Client: What surface of the target does this binder cover?

Consultant: The target is a MIP18 family-like domain-containing protein, and the binder covers a patch made mostly of loops, with exposed hydrophobic side chains and some acidic ones. All structures and binding outcomes here are computed, not measured.

Client: Here is the target sequence: MPEQTAQQKPRVTTEQVIEALREVYDPEIPVNIYDLGLVYDVQVDDNNRVYVAMTLTFPGCGMGPYIAQQAEWRIAEIEGVEDVQVELVWDPPWTPDMIRPEGKKLLGLEE

And the starting minibinder, 74 residues long: PRRRMSPREREIYLRALRFYLRMRRLYRELRREARRRGLRGEEREESERMARRMMRIIEFFAEVLRRYRRRFMQ

Predicted structure:
């Protein structure tokens, strides 16, 4: 019986999703959205349905839906992904303290 | 350390500068609008909270720009 269930899709991991998100860039700051600290949550369920909660550096940016769509497209390219939802959230508001160490390095602030 | 910016470093600098200037403009607009409307109570508190957040962003990117100028533009 176990061998016959081996045809289930490979499990998508949060690490794969994060890697995909590192290929999506903020249109104003040339740093990917993950290292910029814009990604608040990544969830992958047992059916390989992916949920991402993310924000923008400032809510007045009209590029939000475009960035969210780019994230959805990159995640959908991961083998095994069944569905993707990227939600733009505004609470808590993003601050520069949320920039990850790699993001600070990319901005020239850390070695 | 490098004395000239690479194309990547120049892109980061110019984008950070553009974002910094935009945030400063938006900050001034926020403060001007709050004065024009005479905001009070919760609306004033929200405006001040947003202004402080914008100033933190402005100060962070001012530091990014200052480090690039010190390293490359003397």
């Amino acid at each position: 019986m176990p061998e016959q269930t081996a045809q289930q899709k490979p499990r998508v991991t949060t690490e794969q999703v994060i890697e995909a998100l590192r290929e999506v860039y903020d249109p104003e700051i040339p740093v990917n959205i993950y290292d910029l600290g814009l990604v608040y949550d990544v969830q992958v369920d047992d059916n390989n349905r992916v949920y991402v909660a993310m924000t923008l550096t400032f809510p007045g940016c009209g590029m939000g839906p475009y960035i969210a769509q780019q994230a959805e497209w990159r995640i959908a390219e991961i083998e095994g992904v069944e569905d993707v939802q990227v939600e733009l959230v505004w609470d808590p508001p993003w601050t520069p303290d949320m920039i990850r160490p790699e993001g600070k390095k990319l901005l020239g602030l850390e070695e | 350390p490098r004395r000239r910016m690479s194309p990547r470093e120049r892109e980061i600098y110019l984008r950070a500068l553009r974002f910094y200037l935009r945030m400063r403009r938006l900050y001034r607009e926020l403060r001007r609008e709050a004065r024009r409307r005479g905001l009070r109570g919760e609306e004033r508190e929200e405006s001040e909270r947003m202004a402080r957040r914008m100033m933190r962003i402005i100060e962070f990117f001012a530091e990014v720009l200052r480090r690039y100028r010190r390293r490359f533009m003397q």

How do they meet?

Consultant: The binder's first helix lies along the target loop from Pro27 to Pro30. Its second helix crosses target Trp94, Pro96, Leu107 and Leu109, and both reach target Phe58. Each design is compared with its parent, the best so far, and mutations carry forward only if the design ranks higher.

Client: What happens with I12L, F19Y and F60Y?

Consultant: Predicted affinity decreases. Binder positions 12 and 60 both lose target Leu107, with Leu12 moving to target Pro30, while binder Tyr19 keeps the old contacts. A hydroxyl at 60 may suit its hydrophobic surroundings poorly, but the mutations cannot be separated.

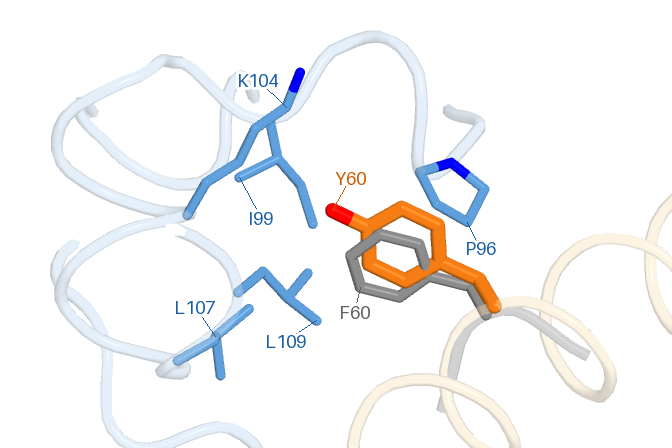
F60Y with the old side chain gray, the new one orange, and target residues including Pro96, Ile99, Leu107 and Leu109 blue. These views use one predicted model apiece and draw its polar contacts as dashes; only those that persist from model to model count as bonds in the text.

Client: And R15M, R53N and Y68H?

Consultant: They are predicted to be neutral. Binder Met15 trades a hydrogen bond to target Pro27 for packing against Glu28. Binder Asn53 retains only the backbone bond to target Trp94, and His68 hydrogen-bonds to target Leu107 instead of packing there. Gains and losses may cancel.

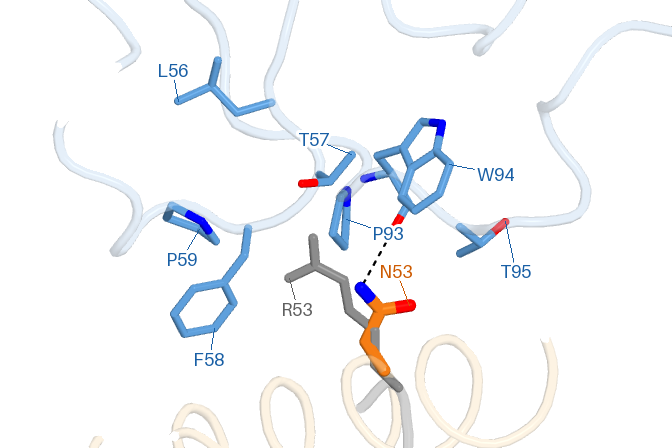
R53N beside target Thr57, Pro93 and Trp94.

Client: What about A16L with Y68R?

Consultant: Predicted affinity increases, and this becomes the parent. Binder Ala16 had no lasting contact, whereas Leu16 reaches target Pro30 and Leu107, plausibly filling a hydrophobic gap. Binder Arg68 replaces tyrosine packing with hydrogen bonds to the backbone of target Leu106 and Leu107. Either could be responsible.

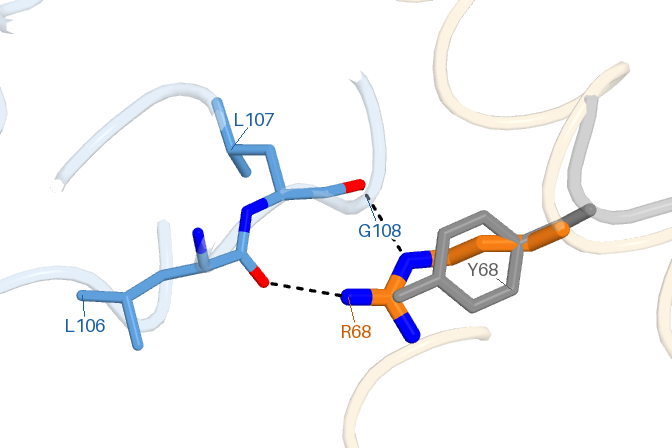
Y68R beside target Leu106, Leu107 and Gly108.

Client: How do R15N, R22V and I57V fare?

Consultant: The modelled interaction gets much weaker. Binder position 15 lets go of target Pro27 and Pro30, and position 22 loses its salt bridge to target Glu28. Binder Val57 still meets target Trp94 and Pro96, so the first helix looks the likelier cause.

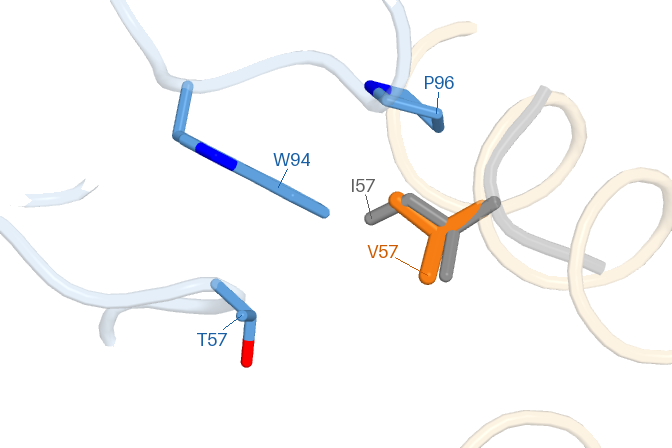
I57V beside target Thr57, Trp94 and Pro96.

Client: R15H, M50Q and F61L?

Consultant: That design ranks far lower. Binder His15 loses the hydrogen bond to target Pro27, polar Gln50 only grazes target Phe58, and Leu61 keeps target Ile29 but loses Leu107. Contacts thin out in several places at once.

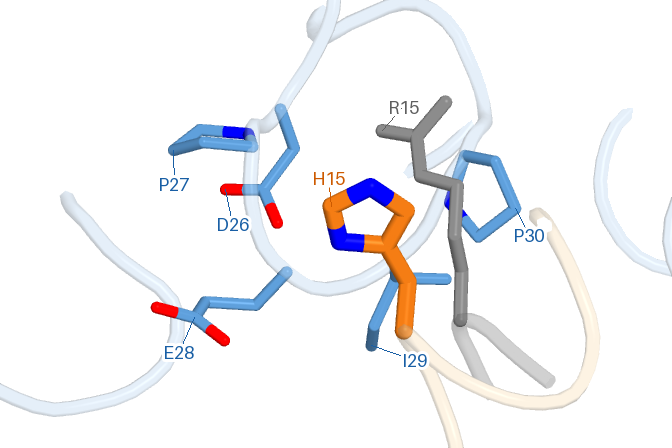
R15H beside target Pro27, Glu28 and Pro30.

Client: Suppose R15H and F61L come with M54I instead?

Consultant: The combination is predicted to be deleterious. Binder Ile54 preserves methionine's contact with target Phe58, but His15 again only brushes the target loop, and binder Leu61 has no stable partner. Both shorter side chains may lack the necessary reach.

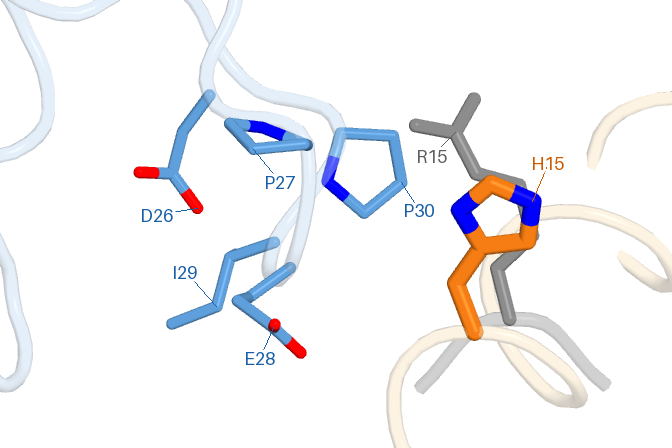
R15H with the target loop from Asp26 to Pro30.

Client: What do I12Y, R53M and R67Q do?

Consultant: Predicted affinity decreases. Binder Tyr12 adds a hydrogen bond to target Leu106, and Met53 stays against target Pro93. Binder Gln67 still touches target Leu109 but loses arginine's bond to its backbone, a possible contributor.

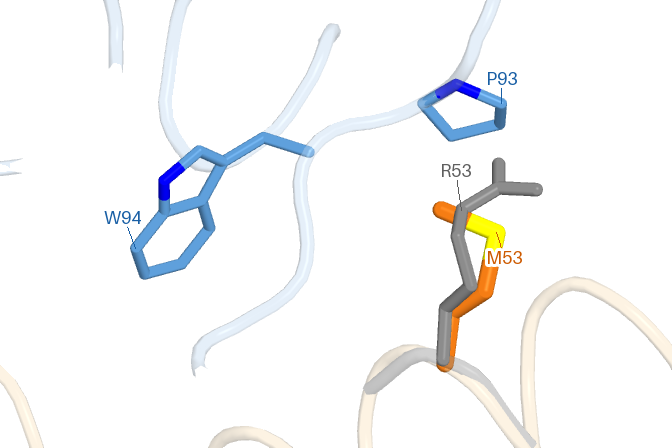
R53M beside target Pro93 and Trp94.

Client: And E63D with V64M?

Consultant: The modelled interaction gets weaker. Binder position 63 has no lasting contact either way. Binder Met64 adds target Leu107 to its Leu109 contact, but binder Phe60 and Phe61 both lose Leu107, suggesting that the longer side chain crowds its neighbours.

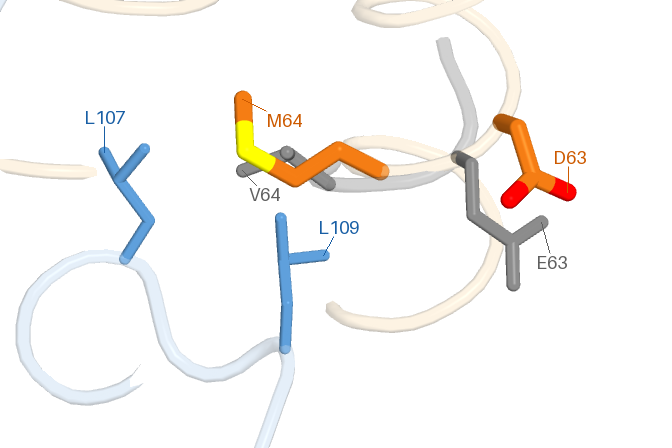
V64M and E63D with target Leu107 and Leu109.

Client: How about F19N and R53Y?

Consultant: They are predicted to be strongly damaging. Binder Tyr53 gains contacts with target Pro59 and Trp94, but binder Asn19 loses the ring's packing against target Ile29. That hydrophobic contact may matter more, or the bulky tyrosine may shift the second helix unfavorably.

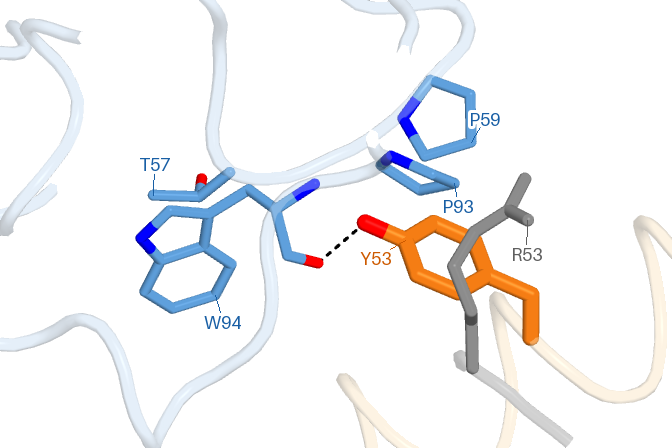
R53Y beside target Pro59, Pro93 and Trp94.

Client: What comes of R15M, L16P and R53N?

Consultant: The design ranks lower. Binder Met15 lies against target Glu28 and Pro30, and Asn53 bonds to target Trp94, as in the earlier neutral design. Binder Pro16 loses target Leu107, and proline tends to disrupt helices, making it the main suspect.

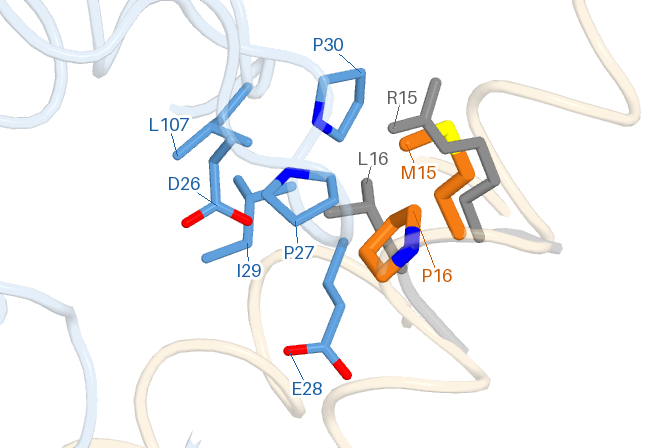
R15M and L16P with target Glu28, Pro30 and Leu107.

Client: And I12D, R15M and R53N?

Consultant: This set is predicted to be beneficial and becomes the parent. Binder Asp12 keeps target Pro30. Met15 gives up the bond to target Pro27 but covers Glu28, Ile29 and Pro30, and binder Leu16 also reaches Ile29. Binder Asn53 exchanges target Pro93 for a backbone bond to Trp94. Closer packing on the loop may explain the gain, though no mutation is isolated.

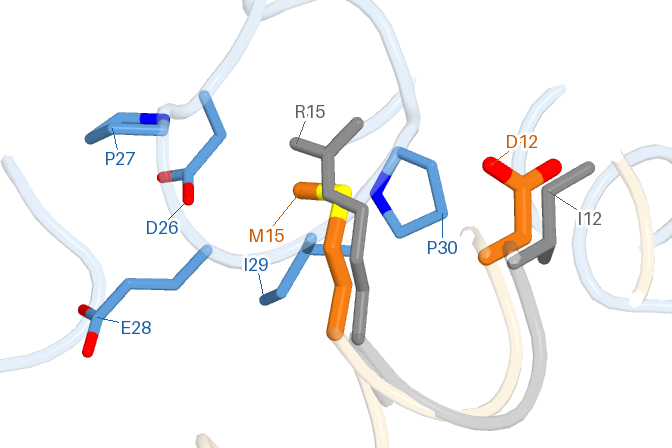
R15M and I12D beside target Glu28, Ile29 and Pro30.

Client: What about L26E, M55R and R56E?

Consultant: They are predicted to be tolerated, leaving the parent in place. Binder Glu26 still lies against target Phe58, and position 55 stays out of contact. Binder Glu56 packs more against target Pro96 but sits near Asp97, where repulsion may offset that.

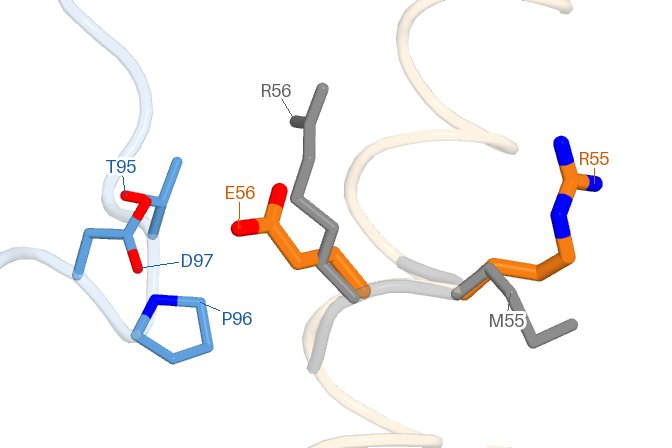
R56E and M55R with target Thr95, Pro96 and Asp97.

Client: D12Q, M15W and M54V?

Consultant: Predicted affinity decreases. Binder Gln12 keeps target Pro30, while Trp15 bonds to target Pro27 but gives up Ile29 and Pro30. Binder Val54 no longer reaches target Phe58. Either loss of hydrophobic packing could account for it.

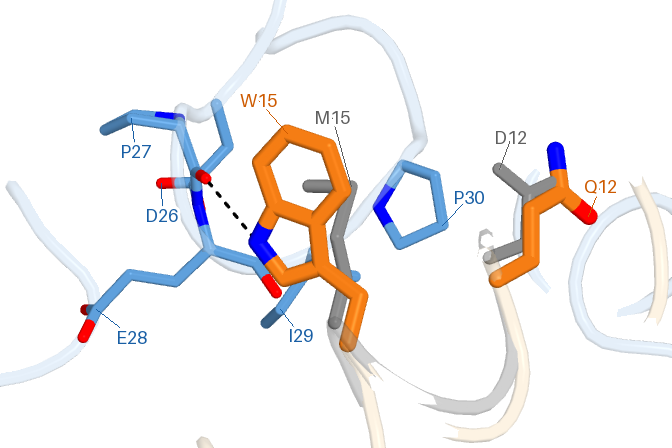
M15W and D12Q beside target Pro27, Glu28 and Pro30.

Client: How do F19N, I57R and E63L turn out?

Consultant: The design ranks far lower, and its placement is too uncertain to describe new contacts. In the parent, binder Phe19 covers target Glu28 and Ile29, and binder Ile57 meets target Trp94 and Pro96. Polar or charged replacements probably fit those spots poorly.

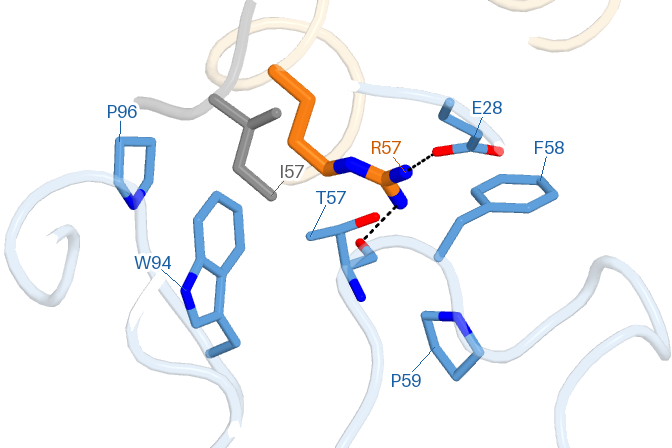
I57R with target Phe58, Trp94 and Pro96.

Client: And R22H with R67L?

Consultant: Predicted affinity is about unchanged. Binder His22 replaces the salt bridge to target Glu28 with a hydrogen bond and touches target Phe58, which binder Met50 and Met54 lose. Binder Leu67 drops the backbone bond to target Leu109, so that bond appears dispensable here.

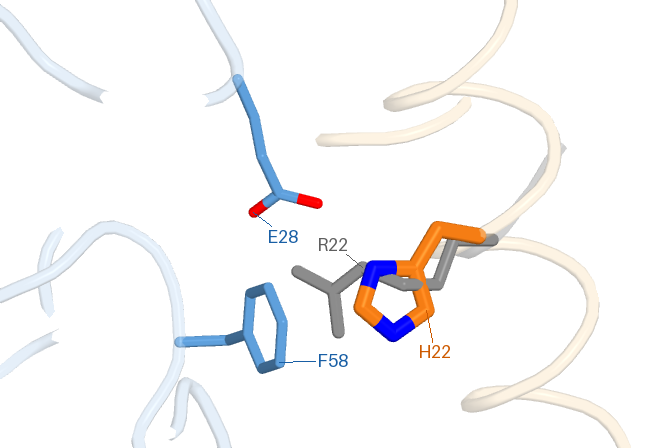
R22H beside target Glu28 and Phe58.

Client: What of P1G and R49A?

Consultant: They are predicted to be neutral. Neither binder position, one at the chain's start and one in the second helix, makes a lasting target contact before or after.

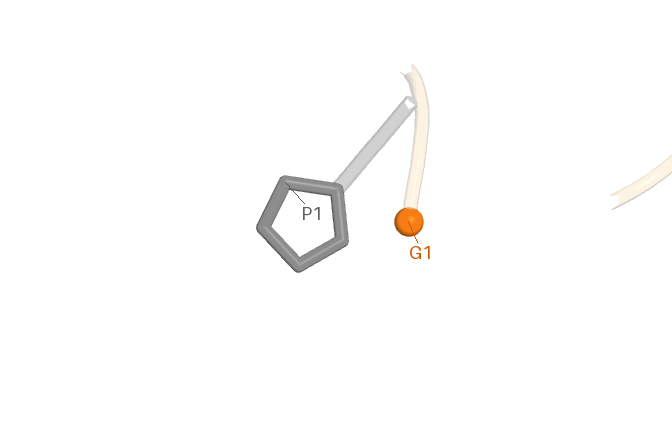
P1G, with no target residue close enough to draw.

Client: L16R, F60L and R71M?

Consultant: These are predicted to be severely deleterious, and no reliable bound arrangement emerges. In the parent, binder Leu16 covers target Ile29 and Pro30, Phe60 nestles among target Pro96, Ile99, Leu107 and Leu109, and binder Arg71 is marginal. Adding charge at 16 or shrinking 60 could undo that packing.

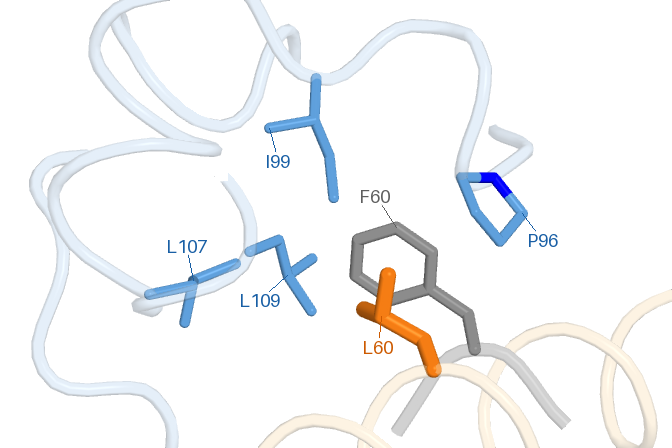
F60L with target Pro96, Ile99, Leu107 and Leu109.

Client: And D12W with F61V?

Consultant: The modelled interaction gets much weaker. Binder Trp12 touches target Pro30 as aspartate did, while Val61 loses both target Ile29 and Leu107. The missing ring is the likelier cause, consistent with both F61L designs, though tryptophan's bulk may contribute.

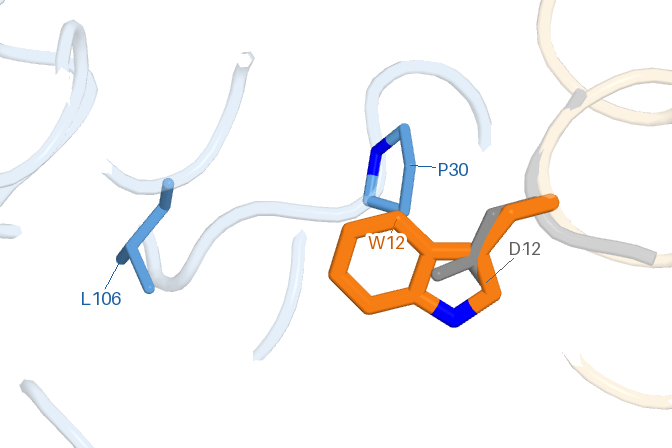
D12W beside target Pro30 and Leu106.

Client: Which design comes out best overall?

Consultant: The one carrying A16L and Y68R, then I12D, R15M and R53N. It ranks far higher than the start, with a confidently predicted interface: PRRRMSPREREDYLMLLRFYLRMRRLYRELRREARRRGLRGEEREESERMARNMMRIIEFFAEVLRRRRRRFMQ

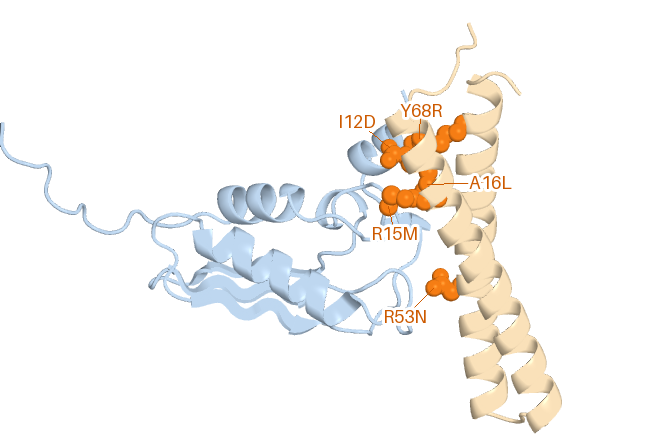
The final complex, with the target pale blue, the binder pale orange, and side chains that differ from the start as orange spheres.

Client: So what does this target want from a binder?

Consultant: The predictions favor a hydrophobic centre, although grouped mutations make each preference an inference. On the binder's first helix, that means Met15, Leu16 and Phe19 over target Glu28 to Pro30. On the second, it means Ile57 against target Trp94 and Pro96, with phenylalanines at 60 and 61 and a compact Val64 around target Leu107.

At the edges, the favored design uses hydrogen-bond donors, binder Asn53 and Arg68, for the target backbone, a polar partner at 22 for target Glu28, and nonpolar cover for target Phe58. The predictions disfavor designs with smaller residues at binder 60 or 61, short polar ones at 15 or 19, proline at 16, or arginine at 16 or 57.